# Mutating a minibinder against gamma-glutamylcyclotransferase

The target is gamma-glutamylcyclotransferase from Cyanophyceae: MNMQSIHKCEQKITNQKLHNVFAYGSNLNPMRLRSRLRNWDGSYQLASLPGYELRFNMFAEQQRVGANIVPHPTRHVRGIIIQLDEIDLFELDKYEGHPILYQRVEVKVNLDNTSRMNAYTYVAQPQWITEGLLPTVDYLEHIINGALVCGLPADYIQAIQKLGTILRRN

The starting binder: MEEEEKRFEIKIFILKVFRMIFRLLEGGFDDEEVDKLWFRLYFASVYLNKGEFEESFRILIALREEVKRLLEEIDEDEE

Folding the sequences together gives this model.
Amino acid sequence: MNMQSIHKCEQKITNQKLHNVFAYGSNLNPMRLRSRLRNWDGSYQLASLPGYELRFNMFAEQQRVGANIVPHPTRHVRGIIIQLDEIDLFELDKYEGHPILYQRVEVKVNLDNTSRMNAYTYVAQPQWITEGLLPTVDYLEHIINGALVCGLPADYIQAIQKLGTILRRN
Amino acid sequence: MEEEEKRFEIKIFILKVFRMIFRLLEGGFDDEEVDKLWFRLYFASVYLNKGEFEESFRILIALREEVKRLLEEIDEDEE
Repeated sequence: MNMQSIHKCEQKITNQKLHNVFAYGSNLNPMRLRSRLRNWDGSYQLASLPGYELRFNMFAEQQRVGANIVPHPTRHVRGIIIQLDEIDLFELDKYEGHPILYQRVEVKVNLDNTSRMNAYTYVAQPQWITEGLLPTVDYLEHIINGALVCGLPADYIQAIQKLGTILRRN
Repeated sequence: MEEEEKRFEIKIFILKVFRMIFRLLEGGFDDEEVDKLWFRLYFASVYLNKGEFEESFRILIALREEVKRLLEEIDEDEE
């Protein structure tokens, strides 16, 4: 028995009661996730969510917005899949303000060209969507740092930077 | 326009109370008590969505005062 086999066995046992969650915004940062979650093992996989695009349009304060995703026929969102037990899923729900602020929804994400999975993710409730604002510099930097740490592609990270510093027309 | 202004005011109020409850959660306040406060905030948001502004305000005012008291208890324990 080698260490690889032992590790896979432990993950398989844990996965029998786990929920997949796709993170694309402030939850890309593992330090933030670990500070909010109780049982999460710290592992994640890179993933993409087709049919959505990243926006900064979740009303957070009078002049501020947070990250959200909205349907888009040809774009995709890059992020990570984490696996949470029920306790951690409910803890994350609280930090996301579900169902008041964000709604937890089920989506299909791609791990690679041939691997797909069902996952939960969080989308802004419609009444909180606000256009014409930018995230704060600190908030944007937090997301960029999380994206760098978890290993999102450099061109996607550059796209996030543009999105958070240039107002879109709606 | 008066309706739109009331909705905006209530949305700001919900966010303020949410952040206050969030501070209790981060401070290690009892999970079951946090859940009760959360359900009350949820009802305020339901009333907002239905256009029942007076009911939403009433819930938020009472909730803010209760959460403020609980936050003061945490600060006293730290002293």

Every structure and outcome here comes from computation, and none from an experiment.

## Round 1: I14→M, L15→R, F18→W, S45→Q

Which is predicted to bind more tightly, this variant or its parent, the starting design? The parent.

The variant has no reliable modelled position, so only the old contacts offer clues. Binder L15 sits among the target's F59, A60, L101 and W128, a greasy site that probably suits charged arginine poorly. But binder I14, F18 and S45 also touch the target, so the cause is uncertain.

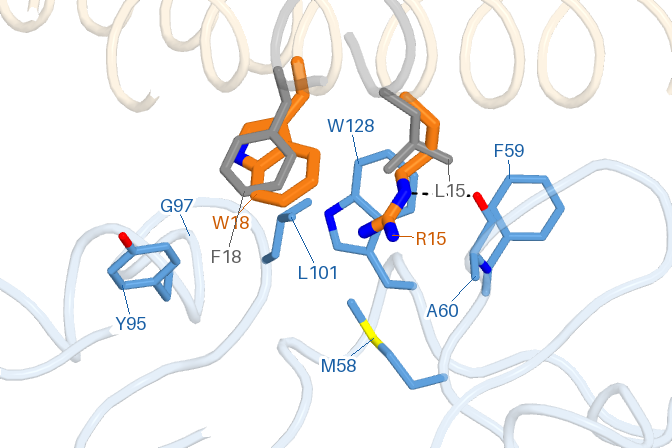
L15→R and F18→W near target F59, L101 and W128, with old side chains gray, new ones orange and target residues blue. In every panel, a dashed line is a polar contact in that particular model; a bond that most other predictions lack is treated as absent in the text.

## Round 2: I14→K, L15→M, E26→R, S45→D

Do these mutations help or harm predicted binding? They harm it greatly.

Again the binder cannot be placed with confidence. Its I14 rests against target W128 and its S45 against target I100. Putting charges beside both nonpolar side chains may be costly, though neither is tested alone.

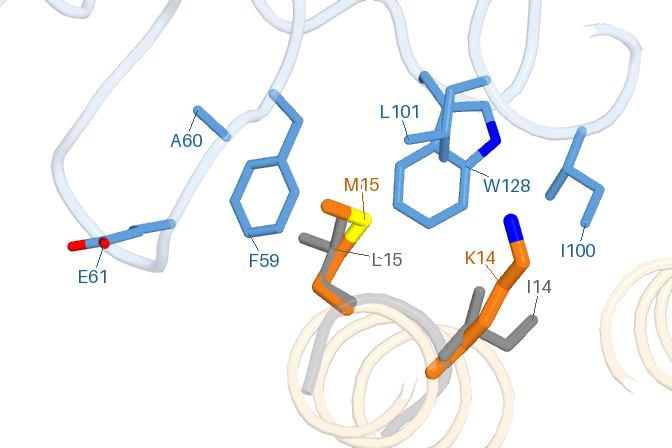
L15→M and I14→K near target F59, L101 and W128, with the variant overlaid on the parent's pose.

## Round 3: F8→S, F18→N, E26→L, N49→H

Would this variant be expected to lose grip? Yes, a great deal.

No dependable complex emerges. In the parent, F8 covers target F59, F18 lies against target G97 and L101, and N49 hydrogen-bonds to target Q127. Trading two aromatic rings for small polar groups plausibly removes too much packing.

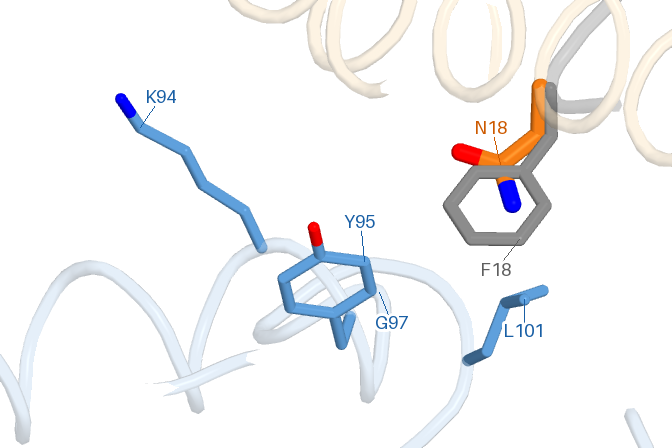
F18→N near target G97 and L101, with the variant superimposed on the parent's pose.

## Round 4: K11→S, N49→T

Is this pair favourable for predicted binding? No, strongly unfavourable.

Binder K11 lies along target W128 and hydrogen-bonds to the backbone of target Q127, a residue that binder N49 also bonds to. Serine and threonine may be too short to hold this patch, although the variant's placement is too uncertain to tell.

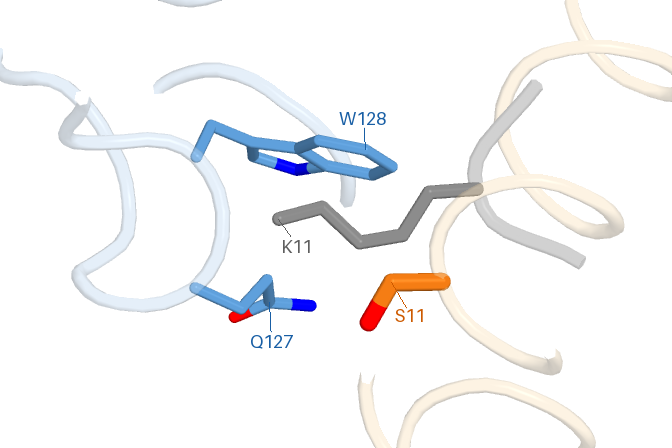
K11→S beside target Q127 and W128.

## Round 5: F8→E, F18→A, L25→K, E26→Q

What verdict do these mutations earn? Unfavourable: predicted binding goes down.

Binder E8 loses steady contact with target F59, and A18 only grazes target L101. Binder K25 gains a salt bridge to target E91 but brings its positive charge near the target's R38 and K94. Binder Q26 settles against target Y95. Lost packing and repulsion seem to outweigh the gains.

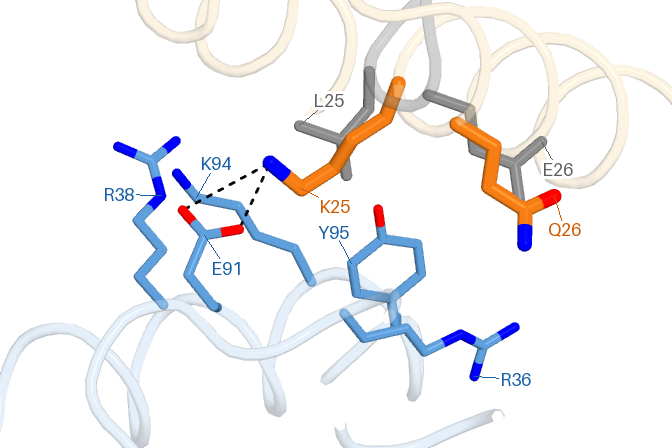
L25→K and E26→Q near target R38, E91, K94 and Y95.

## Round 6: I14→V, F18→H, E26→P, L41→I

Does this variant bind more tightly than the parent in the model? No, far more weakly.

Its position on the target is unresolved. Proline lacks the backbone NH a helix relies on, so P26 could distort the binder's first helix. The other mutations alter side chains that meet the target's W128, G97, L101 and I100, so no single cause stands out.

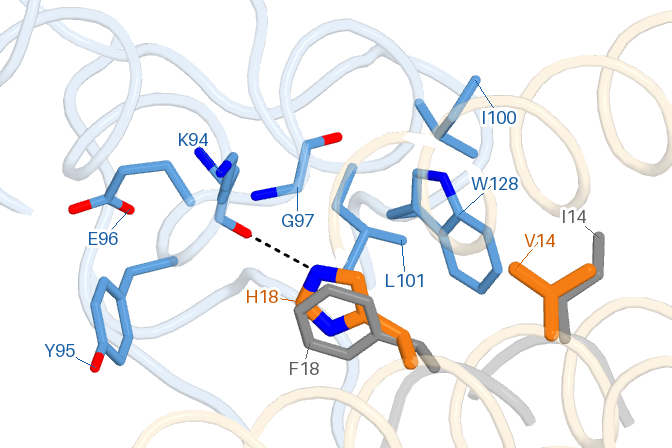
F18→H and I14→V near target G97, L101 and W128.

## Round 7: K11→N, L25→V

Between this variant and the parent, which has the stronger predicted hold? The parent, by a wide margin.

Both side chains get shorter, and the model finds no convincing arrangement. Asparagine may fail to span target W128 and Q127 as lysine does, while valine may fall short of target K94 and Y95, where binder L25 rests.

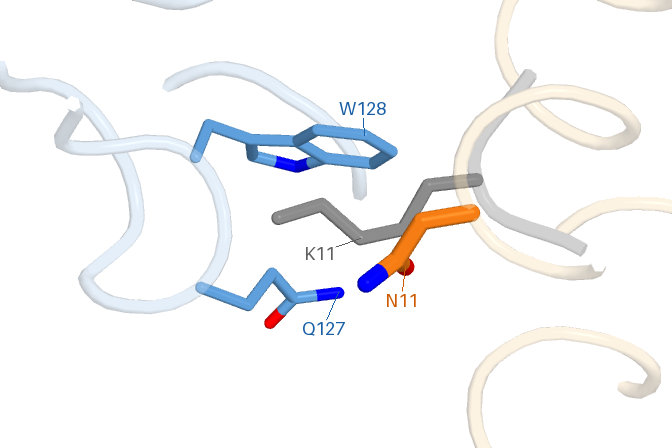
K11→N beside target Q127 and W128.

## Round 8: I12→E, F18→H

Is this pair expected to help binding or harm it? It helps, and the variant becomes the parent.

Binder E12 keeps isoleucine's contact with target F59, also meets target E61, and hydrogen-bonds to the backbone of target Q62. Binder H18 still lies against target G97 and L101 and adds a hydrogen bond to the backbone of target K94. Nearby, binder L15 and K16 gain contact with target E61, while binder R19 loses its packing there but keeps the salt bridge.

Both mutations add a polar bond while preserving packing, which may explain the gain. F18→H also appears in round 6, a reminder that a group's result is no verdict on each member.

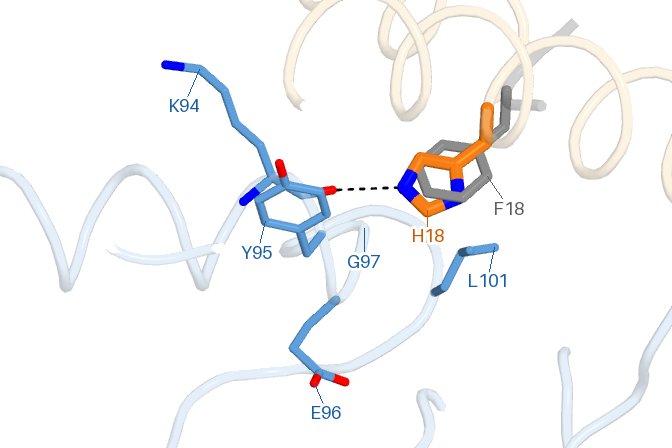
F18→H near target K94, G97 and L101.

## Round 9: K11→V, E12→M, R19→H, Y42→L

Would these mutations loosen the predicted grip? Yes, sharply.

The variant has no trustworthy docking, but its side chains suggest why. Valine and methionine cannot reproduce the bonds from binder K11 and E12 to the target's backbone. Histidine, mostly uncharged, is a poor substitute for R19 opposite target E61, and leucine replaces the ring lying on target P99 and I100.

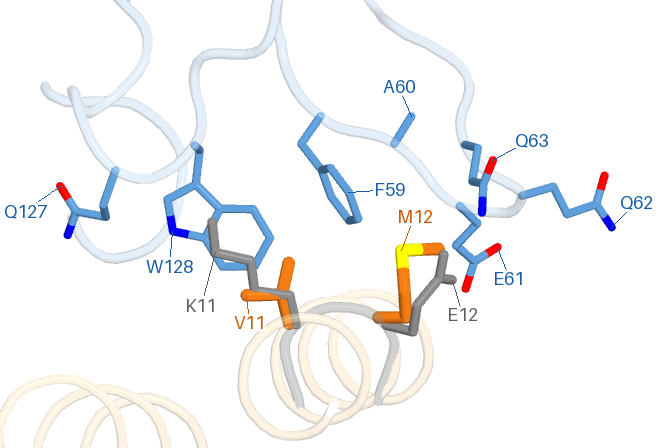
E12→M and K11→V near target F59, Q62, Q127 and W128, with the variant laid over the parent's pose.

## Round 10: K11→G, E26→R

Does the model find this change favourable for binding? No, unfavourable.

Binder G11 loses the bond to target Q127 and only brushes target F59 and W128. Binder R26 gives up glutamate's contacts with target Y95 for a hydrogen bond to the backbone of target S35. The binder's L15 also leaves target W128, and its L25 shifts from target Y95 to F90 and E91. Contacts with both aromatic residues thin out, which probably matters.

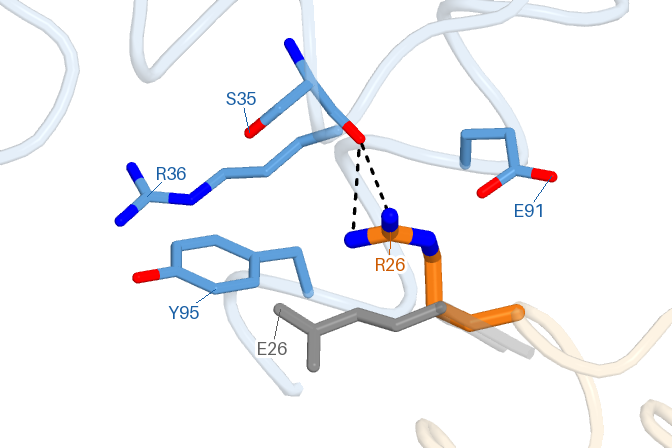
E26→R near target S35, R36 and Y95.

## Round 11: W38→T, Y42→M

What is the verdict on this pair? Unfavourable, with lower predicted binding.

On the binder's second helix, W38 covers the target loop at G97, H98 and I100 and hydrogen-bonds to the H98 backbone. Threonine just skims I100. Binder M42 keeps target I100 but loses P99, and binder S45 slips off I100. A regained bond from binder N49 to target Q127 apparently cannot compensate for uncovering the loop.

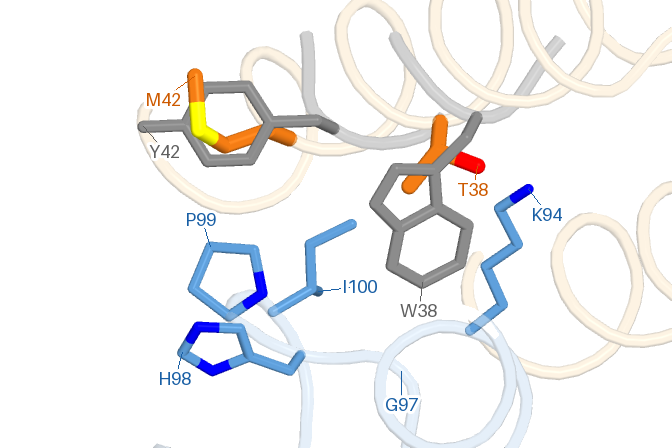
W38→T and Y42→M against the target loop from G97 to I100.

## Round 12: F22→V, E26→D

Is this variant predicted to bind more tightly than the parent? Yes, much more tightly, and both mutations are carried forward.

Binder V22 keeps contact with target Y95 but no longer touches target R36. Binder D26 still rests on Y95, with a hydrogen bond to it replacing the earlier backbone-mediated one. Smaller side chains may let the helix seat better, but these modest contact changes do not explain so large a gain.

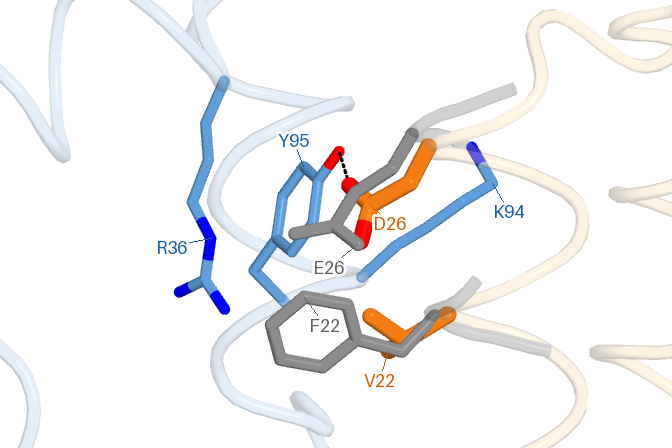
E26→D and F22→V near target R36 and Y95.

## Round 13: F8→Y, W38→A, L41→G, N49→L

Which does the model favour for binding, the variant or the parent? The parent, by far.

Binder Y8 still meets target F59, and L49 lies against target Q127. Binder A38 and G41, however, hardly reach target I100, and glycine also tends to destabilize helices. Binder H18 loses target G97 and moves its backbone bond from target K94 to Y95. As in round 11, stripping cover from the loop is the likely cost.

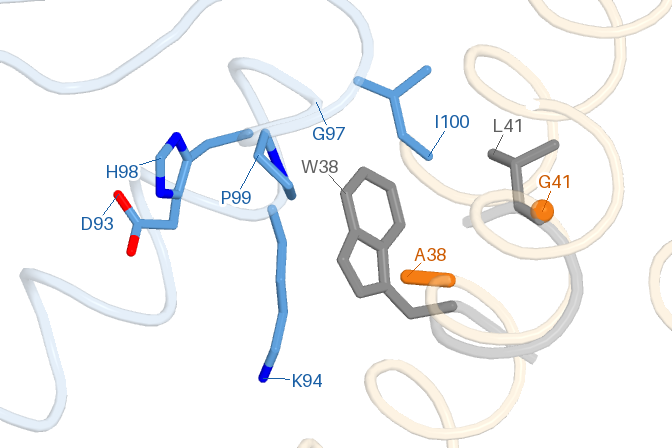
W38→A and L41→G near target G97, H98 and I100.

## Round 14: F8→L, L25→M, W38→Y, A62→P

Do these mutations help or hurt binding in the prediction? They help, giving a new parent.

Binder Y38 keeps tryptophan's coverage of the loop, extends to target K94, and hydrogen-bonds to the backbones of target G97 and H98. Binder L8 and M25 keep their predecessors' partners, while P62, in the third helix, has no steady target contact. Binder D26 trades packing on target Y95 for a salt bridge to target R36, and binder V34 leaves target K94. The tyrosine and the salt bridge are plausible contributors, but neither is isolated.

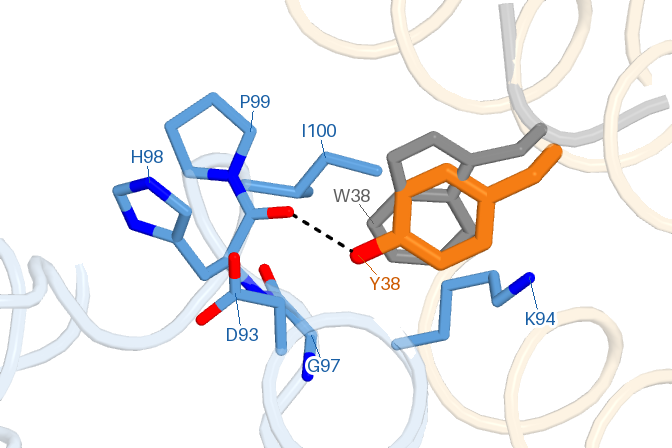
W38→Y near target K94, G97, H98 and I100.

## Round 15: L8→Q, K11→R, D26→E, D35→S

If made, would this variant be expected to lose its hold? Yes, its grip would loosen greatly.

Binder Q8 still touches target F59, and R11 adds hydrogen bonds to target I129 and T130. Yet binder E26 loses target R36 and Y95, S35 loses the salt bridge to target K94, and H18 loses target K94, G97 and L101. Gains at one end of the interface seem unable to repay losses at the other.

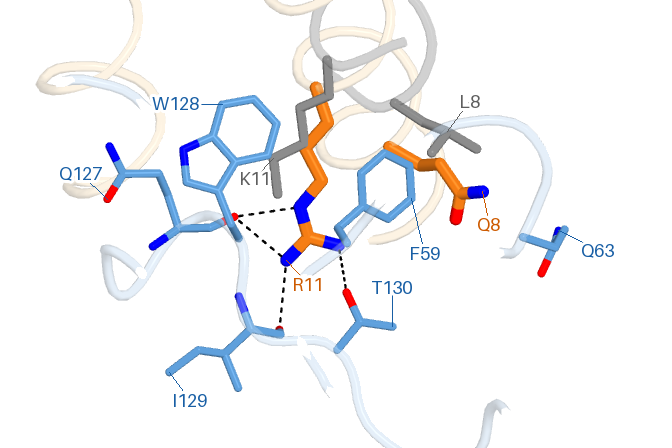
K11→R and L8→Q near target F59, Q127, W128 and T130.

## What this target wants from a binder

The best design comes from round 14, with a confidently modelled interface and far stronger predicted binding than the start: MEEEEKRLEIKEFILKVHRMIVRLMDGGFDDEEVDKLYFRLYFASVYLNKGEFEESFRILIPLREEVKRLLEEIDEDEE

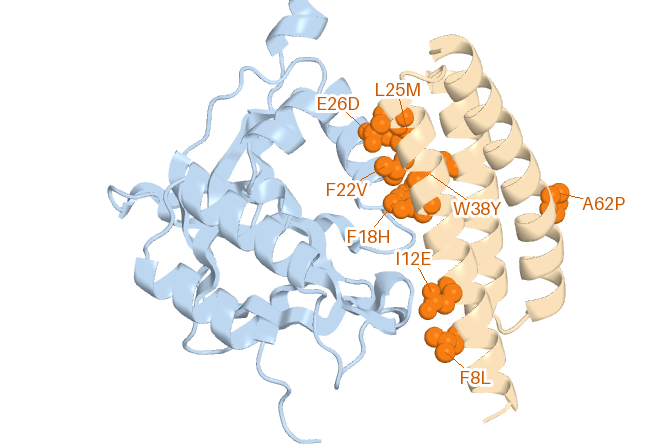
The final complex, with the target pale blue, the binder pale orange and side chains that differ from the start as orange spheres.

Because mutations come in groups, these preferences are inferences. On the binder's first helix, the predictions favour nonpolar L8, I14 and L15 against the target's F59 and W128 patch. They also favour residues that combine packing with a hydrogen bond to the target's backbone: K11 to Q127, E12 to Q62 and H18 to K94. Every variant that replaces K11 fares worse.

Around target Y95, they favour compact V22, a longer nonpolar residue at 25 and the short acid D26. The favoured charge pairs are binder R19 with target E61, and binder D26, D31 and D35 with target R36, R38 and K94, respectively.

On the second helix, they favour an aromatic hydrogen-bond donor at 38, with L41 and Y42 helping to cover the target loop around I100, and N49 reaching target Q127.

They weigh against small residues at binder positions 38 and 41, charges at 14 and 15, positive charges at 25 and 26, and new bonds gained at the expense of existing packing and salt bridges.